Mutational analysis of a minibinder against a DeoR-type helix-turn-helix protein

Target, an HTH deoR-type domain-containing protein (possibly one domain of it): MGPNERRMEIIEVLCKRRQDTMANLAFEFGVSTRTIRNDIDILSLSYPIETIRGRYGGGVKVADGYYLNRKYLKPEQQELLERLRASLSGNDLAVINSILKDFALNY

Starting design, a 90-residue minibinder: PPLPPPGEPMTVRDQLYDIREDYLEELKDEWDAEELARYRALMTAAIEAVLAQADRLSRQEMFELVMRLHREAVAQVDREAARRRGEPGQ

In silico complex, binder last:
Amino acid sequence: MGPNERRMEIIEVLCKRRQDTMANLAFEFGVSTRTIRNDIDILSLSYPIETIRGRYGGGVKVADGYYLNRKYLKPEQQELLERLRASLSGNDLAVINSILKDFALNY
Amino acid sequence: PPLPPPGEPMTVRDQLYDIREDYLEELKDEWDAEELARYRALMTAAIEAVLAQADRLSRQEMFELVMRLHREAVAQVDREAARRRGEPGQ
Repeated sequence: MGPNERRMEIIEVLCKRRQDTMANLAFEFGVSTRTIRNDIDILSLSYPIETIRGRYGGGVKVADGYYLNRKYLKPEQQELLERLRASLSGNDLAVINSILKDFALNY
Repeated sequence: PPLPPPGEPMTVRDQLYDIREDYLEELKDEWDAEELARYRALMTAAIEAVLAQADRLSRQEMFELVMRLHREAVAQVDREAARRRGEPGQ
């Protein structure tokens, strides 16, 4: 498996699992943890990936709501929804927050 | 044991020891030298015990056992460190 194919599979796996450990990814792909960390650095240039530190081992996750091939709100659409959000309450506020969480990048 | 350069195929032994080294690097800022040495010793024993069972375990089963033993080693190192500081019951 070439490096580009491996990196595409890593982002697909992360989008499916939402997070994973460096150890599990390295073991699954048969490469060193250093190779996985380098792949994550490269992927982070194009995808909203966050590194997690933890006592039982660190890992990586994708931003909440990010999925490959999902059509996300354009900046002007997101801005409009955020302005309308300010005047909402109750269930309508909960619904608009759900829309922003699912379809706005970096929300 | 030395690890192969990045990008080369790794044996299961190489992969399990690579995991230990990665966690040592991850935890170097959370533990002192005694705690790191203790973790290294516990994980060496764990990895060798799992590898001794390689004829009866799949590659995935070996990995899962080592990850369970990693979590236990972290907990054990933390308990020993708390005991040295005089903290109750950790």

The site on the target includes helical residues Met22, Ala23, Asn24, Ala26 and Phe27, a loop from Gly30 to Ser32, and Thr33 and Arg34 at the start of the next helix. A second loop presents Arg53, Arg55, Tyr56, Gly57 and Gly58. The binder faces the site mainly with helices 1 and 3. All structures and outcomes here come from computation, and none has been measured. Each trial mutates the binder and is compared with the working design, the best so far.

Trial 1. D22N replaces Asp22 of binder helix 1, which packs against and hydrogen-bonds to target Thr33 and forms a salt bridge with target Arg37. The variant's predicted binding parallels that of the working design, which is retained. Asn22 keeps the Thr33 contacts and hydrogen-bonds to Arg37, while binder Ile19 loses its packing on target Ala23. A negative charge at position 22 appears dispensable.

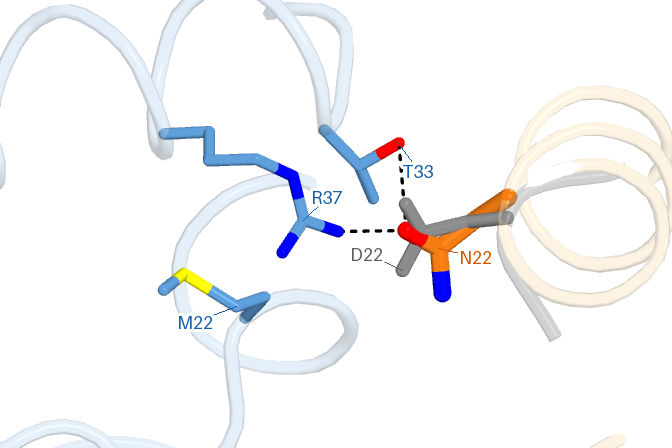
D22N, with the old side chain in gray, the new one in orange, and target Met22, Thr33 and Arg37 in blue. Here and below, any dashes link polar atoms that lie close in one sampled model; the text counts only contacts that most of the models share.

Trial 2. D18L alters Asp18 in helix 1, which lies against target Ser32 and Thr33 and hydrogen-bonds to both the backbone and side chain of Thr33. The variant is predicted to bind the target much worse and is dropped. No reliable bound arrangement emerges. Leucine is close to aspartate in size, but its side chain cannot hydrogen-bond, which may explain the loss.

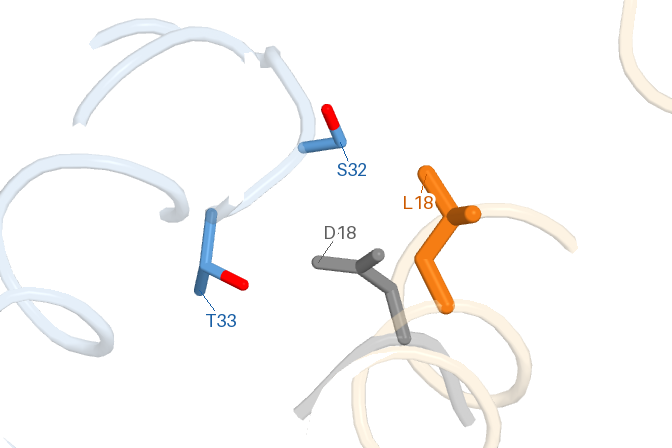
D18L with target Ser32 and Thr33.

Trial 3. D22Y puts an aromatic ring in place of the aspartate that contacts target Thr33 and Arg37. Predicted binding is improved, and the variant becomes the working design. Tyr22 gives up the original polar contacts and packs against target Met22 as well as Thr33. Binder His70 shifts its hydrogen bond from the backbone of target Tyr56 to that of Arg55, and binder Tyr23 stops packing on target Gly57. Covering the nonpolar methionine is plausibly worth more than the salt bridge.

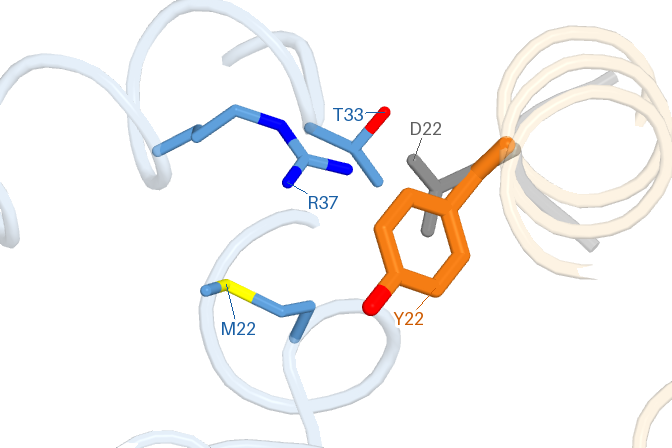
D22Y with target Met22, Thr33 and Arg37.

Trial 4. D18E lengthens the acidic side chain that hydrogen-bonds to target Thr33. Under D18E, predicted affinity falls sharply, and Asp18 stays. The variant cannot be placed on the target with confidence. Charge alone seems insufficient, perhaps because the extra methylene moves the carboxylate out of register with the start of the target helix.

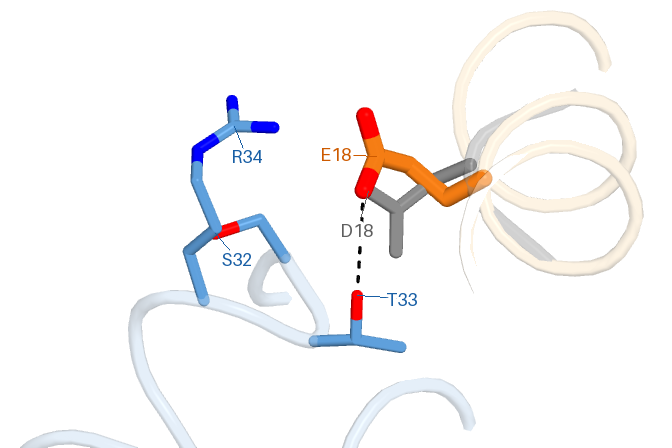
D18E with target Ser32, Thr33 and Arg34.

Trial 5. Y22E exchanges the ring lying on target Met22 and Thr33 for an acid. The variant's modelled binding falls far below that of the working design, so Tyr22 is kept. Glu22 recovers the original aspartate's contacts with Thr33 and Arg37, and binder Tyr23 and His70 regain their starting contacts with target Gly57 and Tyr56. Packing on Met22 is lost, and these restored interactions apparently do not compensate.

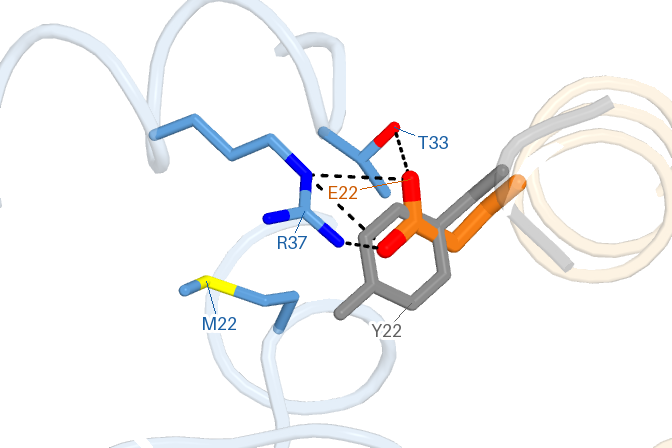
Y22E with target Met22, Thr33 and Arg37.

Trial 6. D18Y substitutes tyrosine for the aspartate set against target Ser32 and Thr33. The variant is expected to bind far more weakly and is set aside. Its position on the target is uncertain. The ring is probably too bulky here, and its distant hydroxyl is unlikely to reproduce the short-range hydrogen bonds of aspartate.

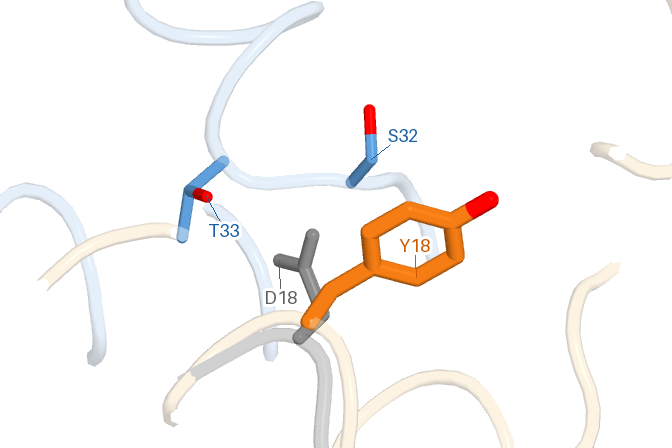
D18Y with target Ser32 and Thr33.

Trial 7. L3W enlarges Leu3, which sits in the binder's N-terminal loop and only grazes target Arg34. Computed binding is essentially unchanged, and the working design stands. Trp3 makes no persistent contact with the target, although binder Glu26 gains a hydrogen bond with target Arg53 that involves the backbone. The added nonpolar bulk seems to find nothing to rest on.

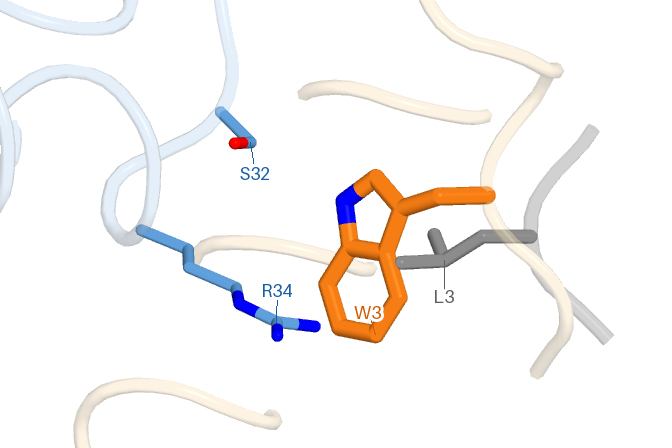
L3W with target Ser32 and Arg34.

Trial 8. F63H changes Phe63 of binder helix 3, which packs against target Ala23, Asn24 and Phe27. Predicted affinity goes down, and Phe63 is retained. His63 still meets Ala23 and Phe27 but trades packing on Asn24 for a hydrogen bond. The smaller, more polar ring is likely a poorer match for this largely nonpolar patch.

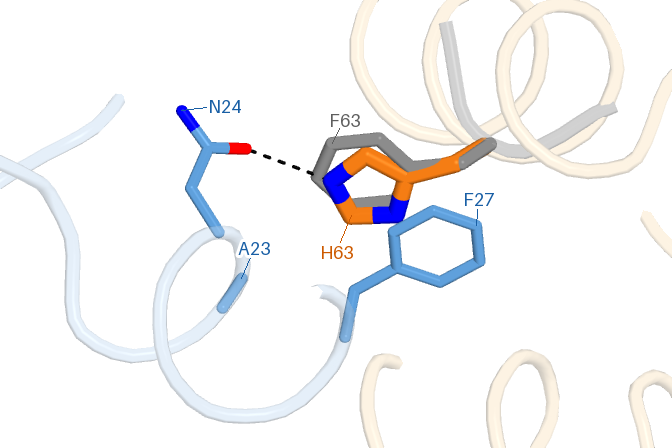
F63H with target Ala23, Asn24 and Phe27.

Trial 9. D18R reverses the charge of the residue hydrogen-bonded to target Thr33. In the prediction, the variant underperforms the working design by a wide margin and is discarded. No dependable complex is obtained. An exposed backbone NH at the start of a helix needs an acceptor, so a long, positively charged donor is probably ill suited.

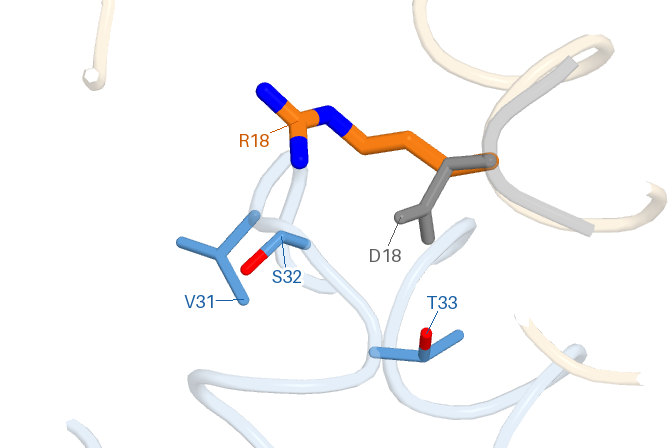
D18R with target Val31, Ser32 and Thr33.

Trial 10. R59Y/A75V changes two residues of helix 3. Arg59 packs on target Phe27 and hydrogen-bonds to its backbone, while Ala75 lies at the edge of target Tyr56. The variant is predicted to bind worse, and neither mutation is kept. Tyr59 retains the packing without the hydrogen bond, and Val75 now packs on Tyr56. The missing bond may be responsible, but the two effects cannot be separated.

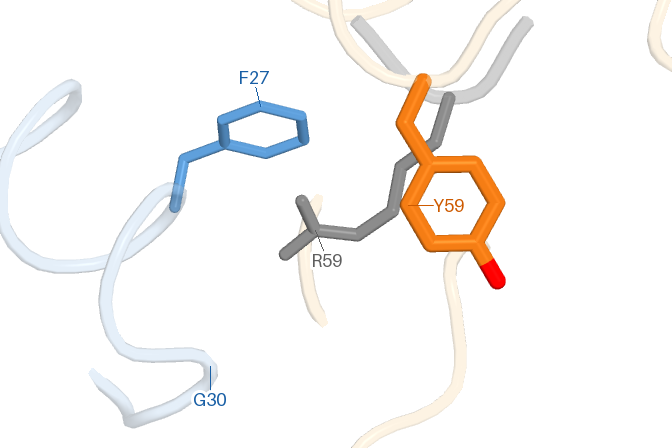
R59Y with target Phe27 and Gly30.

Trial 11. R59P/F63I replaces the arginine bonded to the backbone of target Phe27 and the phenylalanine spanning target Ala23, Asn24 and Phe27. Modelled binding is impaired, and the working design is unchanged. Both new residues pack only on Phe27, while binder Tyr23 gains a hydrogen bond to the backbone of target Gly57. The lost Arg59 bond, reduced coverage at position 63 and the constraints of proline in a helix could each contribute.

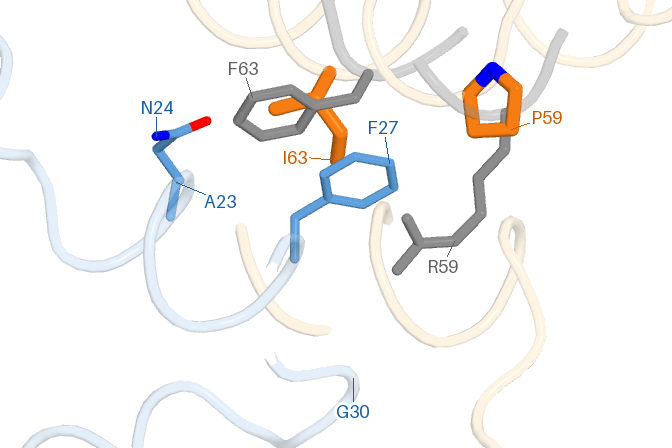
R59P/F63I with target Ala23, Asn24, Phe27 and Gly30.

Trial 12. L3D/Y23H alters two marginal contacts: Leu3 brushes target Arg34, and Tyr23 of helix 1 skims target Ala23, Gly54, Arg55 and Tyr56. Predicted affinity goes up, and the variant becomes the working design. Asp3 hydrogen-bonds to target Thr35 and to the backbone and side chain of Ser32, whereas His23 remains peripheral. Binder Gln15 and Ile19 gain packing on target Gly30 and Phe27, respectively. Binder Leu27 loses its packing on target Arg55, and His70 bonds to the target backbone at Tyr56 again instead of Arg55. The new Asp3 bonds offer a plausible explanation, but neither mutation is tested alone.

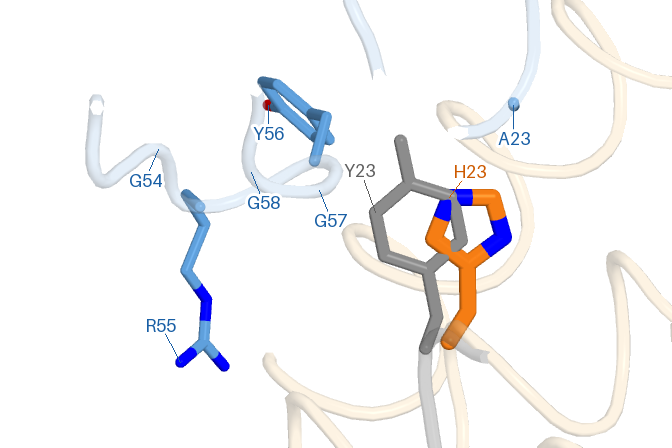
Y23H with target Ala23 and the loop from Gly54 to Gly58.

Trial 13. H23V/M67I replaces His23, in slight contact with target Ala23, Tyr56 and Gly57, and Met67 of helix 3, which packs on target Ala23. The variant's computed binding underperforms the working design, and both mutations are dropped. Val23 has no lasting target contact, and Ile67 scarcely reaches Ala23. Binder Ile19 also loses that alanine, and Gln15 loses its contacts with target Ala26 and Gly30. Together, the shorter, branched side chains may leave the interface underfilled.

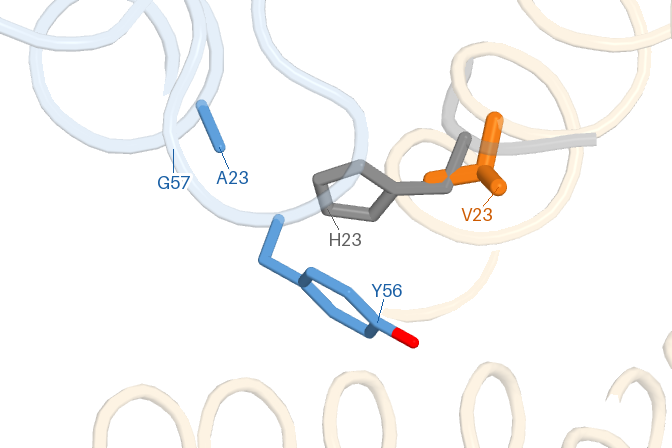
H23V with target Ala23, Tyr56 and Gly57.

Trial 14. Q15E/D78R changes the charge at two positions. Gln15 of helix 1 hydrogen-bonds to the backbone of target Ala26 and Phe27 and packs on Phe27 and Gly30, while Asp78 of helix 3 forms a salt bridge with target Arg55. The variant is predicted to bind far worse and is not kept. Its binding mode is unresolved. Glutamate cannot donate hydrogen bonds to backbone carbonyls, and Arg78 would face a like charge, so either mutation could be responsible.

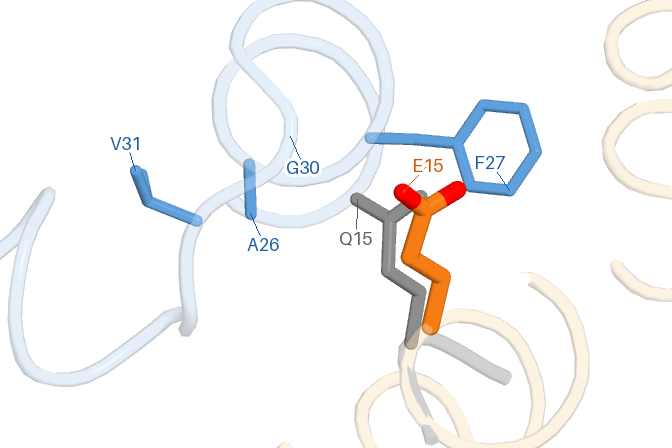
Q15E, with the variant laid onto the earlier design's pose, beside target Ala26, Phe27, Gly30 and Val31.

Trial 15. L16F replaces Leu16 of helix 1, which rests against target Phe27. Predicted binding is improved, making this variant the working design. Phe16 packs on the same residue, and no new partner appears. The contacts alone do not explain the gain, although an aromatic ring may fit Phe27 more closely.

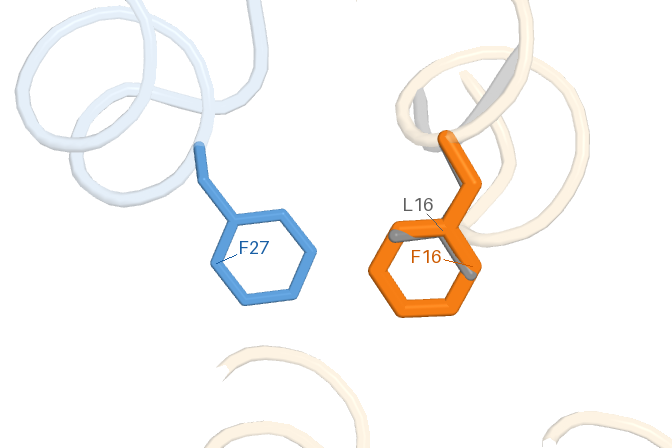
L16F with target Phe27.

Trial 16. L27E places an acid at a helix 1 position that makes only slight contact with target Arg55. Expected affinity goes down, and Leu27 stays. Glu27 forms a salt bridge with Arg55, but binder Glu30 loses its own. Binder Tyr22 also loses a hydrogen bond that it makes to the backbone of target Gly58 in the working design, while Asp3 regains one to target Thr35. The new acid seems to compete with an existing partner for the arginine.

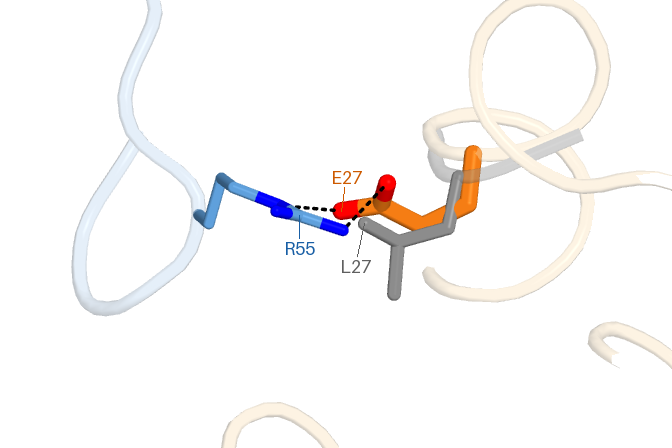
L27E with target Arg55.

Trial 17. F63A removes the ring that covers target Ala23, Asn24 and Phe27. The variant's predicted binding is far poorer than that of the working design, which is retained. Ala63 contacts only Phe27, and binder Tyr22 loses its bond to target Gly58. Binder Met67 gains packing on target Asn24, Glu30 packs on target Arg55, and Asp3 bonds to target Thr35. These additions apparently cannot offset the gap left by the ring.

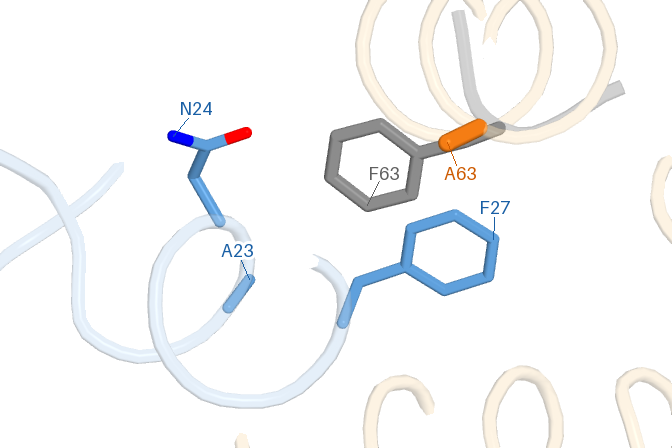
F63A with target Ala23, Asn24 and Phe27.

Trial 18. Y22L/E26M changes two residues of helix 1. Tyr22 packs on target Met22 and Thr33 and hydrogen-bonds to the Gly58 backbone, while Glu26 lightly touches target Arg53 and Gly58. The variant is modelled to bind worse and is not adopted. Leu22 packs on target Met22, Ala23 and Thr33 but cannot make the hydrogen bond. Met26 packs on target Gly57 and Gly58, and binder Leu27 and Glu30 on target Arg55. The added packing may not make up for the tyrosine ring and hydroxyl, although E26M could also carry a cost.

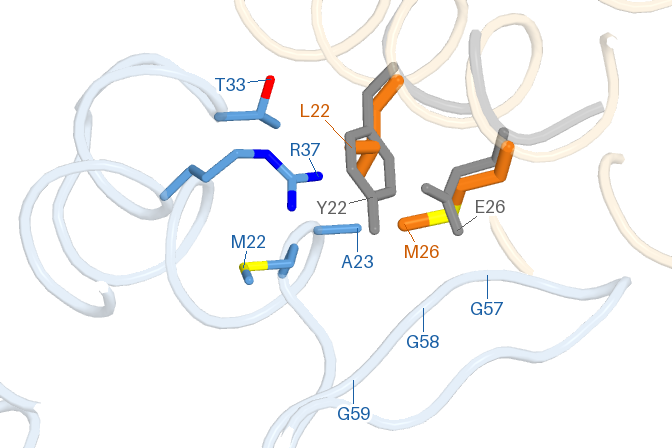
Y22L/E26M with target Met22, Ala23, Thr33, Arg37, Gly57, Gly58 and Gly59.

The best design overall is that of trial 15, carrying L3D/L16F/D22Y/Y23H. It is predicted to bind far better than the starting design, with a confidently modelled interface.

Final design: PPDPPPGEPMTVRDQFYDIREYHLEELKDEWDAEELARYRALMTAAIEAVLAQADRLSRQEMFELVMRLHREAVAQVDREAARRRGEPGQ

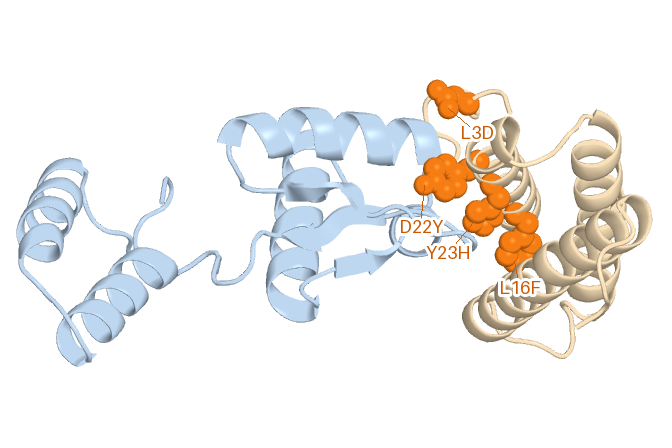
The final complex, with the target in pale blue, the binder in pale orange, and side chains that differ from the start as orange spheres.

The predictions favor a short acidic side chain at binder position 18, hydrogen-bonded to target Thr33. Every replacement tried for Asp18, whether nonpolar, aromatic, basic or a longer acid, is strongly disfavored. They also favor aromatic side chains on the target's nonpolar surfaces: Tyr22 against Met22 and Thr33 with a hydrogen bond to Gly58, Phe16 against Phe27, and Phe63 across Ala23, Asn24 and Phe27. Smaller or more polar residues at position 63 and a return to an acid at position 22 are best avoided.

Around this core, the models support keeping binder Gln15 and Arg59 as hydrogen-bond donors to the target backbone at Ala26 and Phe27, Met67 against target Ala23, and Asp78 opposite target Arg55, although each is tested only alongside another mutation. Binder Glu30 also pairs with Arg55, and a further acid at position 27 is disfavored. Binder His70, Arg71 and Val74 cover target Tyr56 but are untested. Asp3 and His23 are favored as a pair, though neither is a steady contact in the final complex. Overall, the predictions favor close aromatic packing and well-placed backbone hydrogen bonds over additional salt bridges.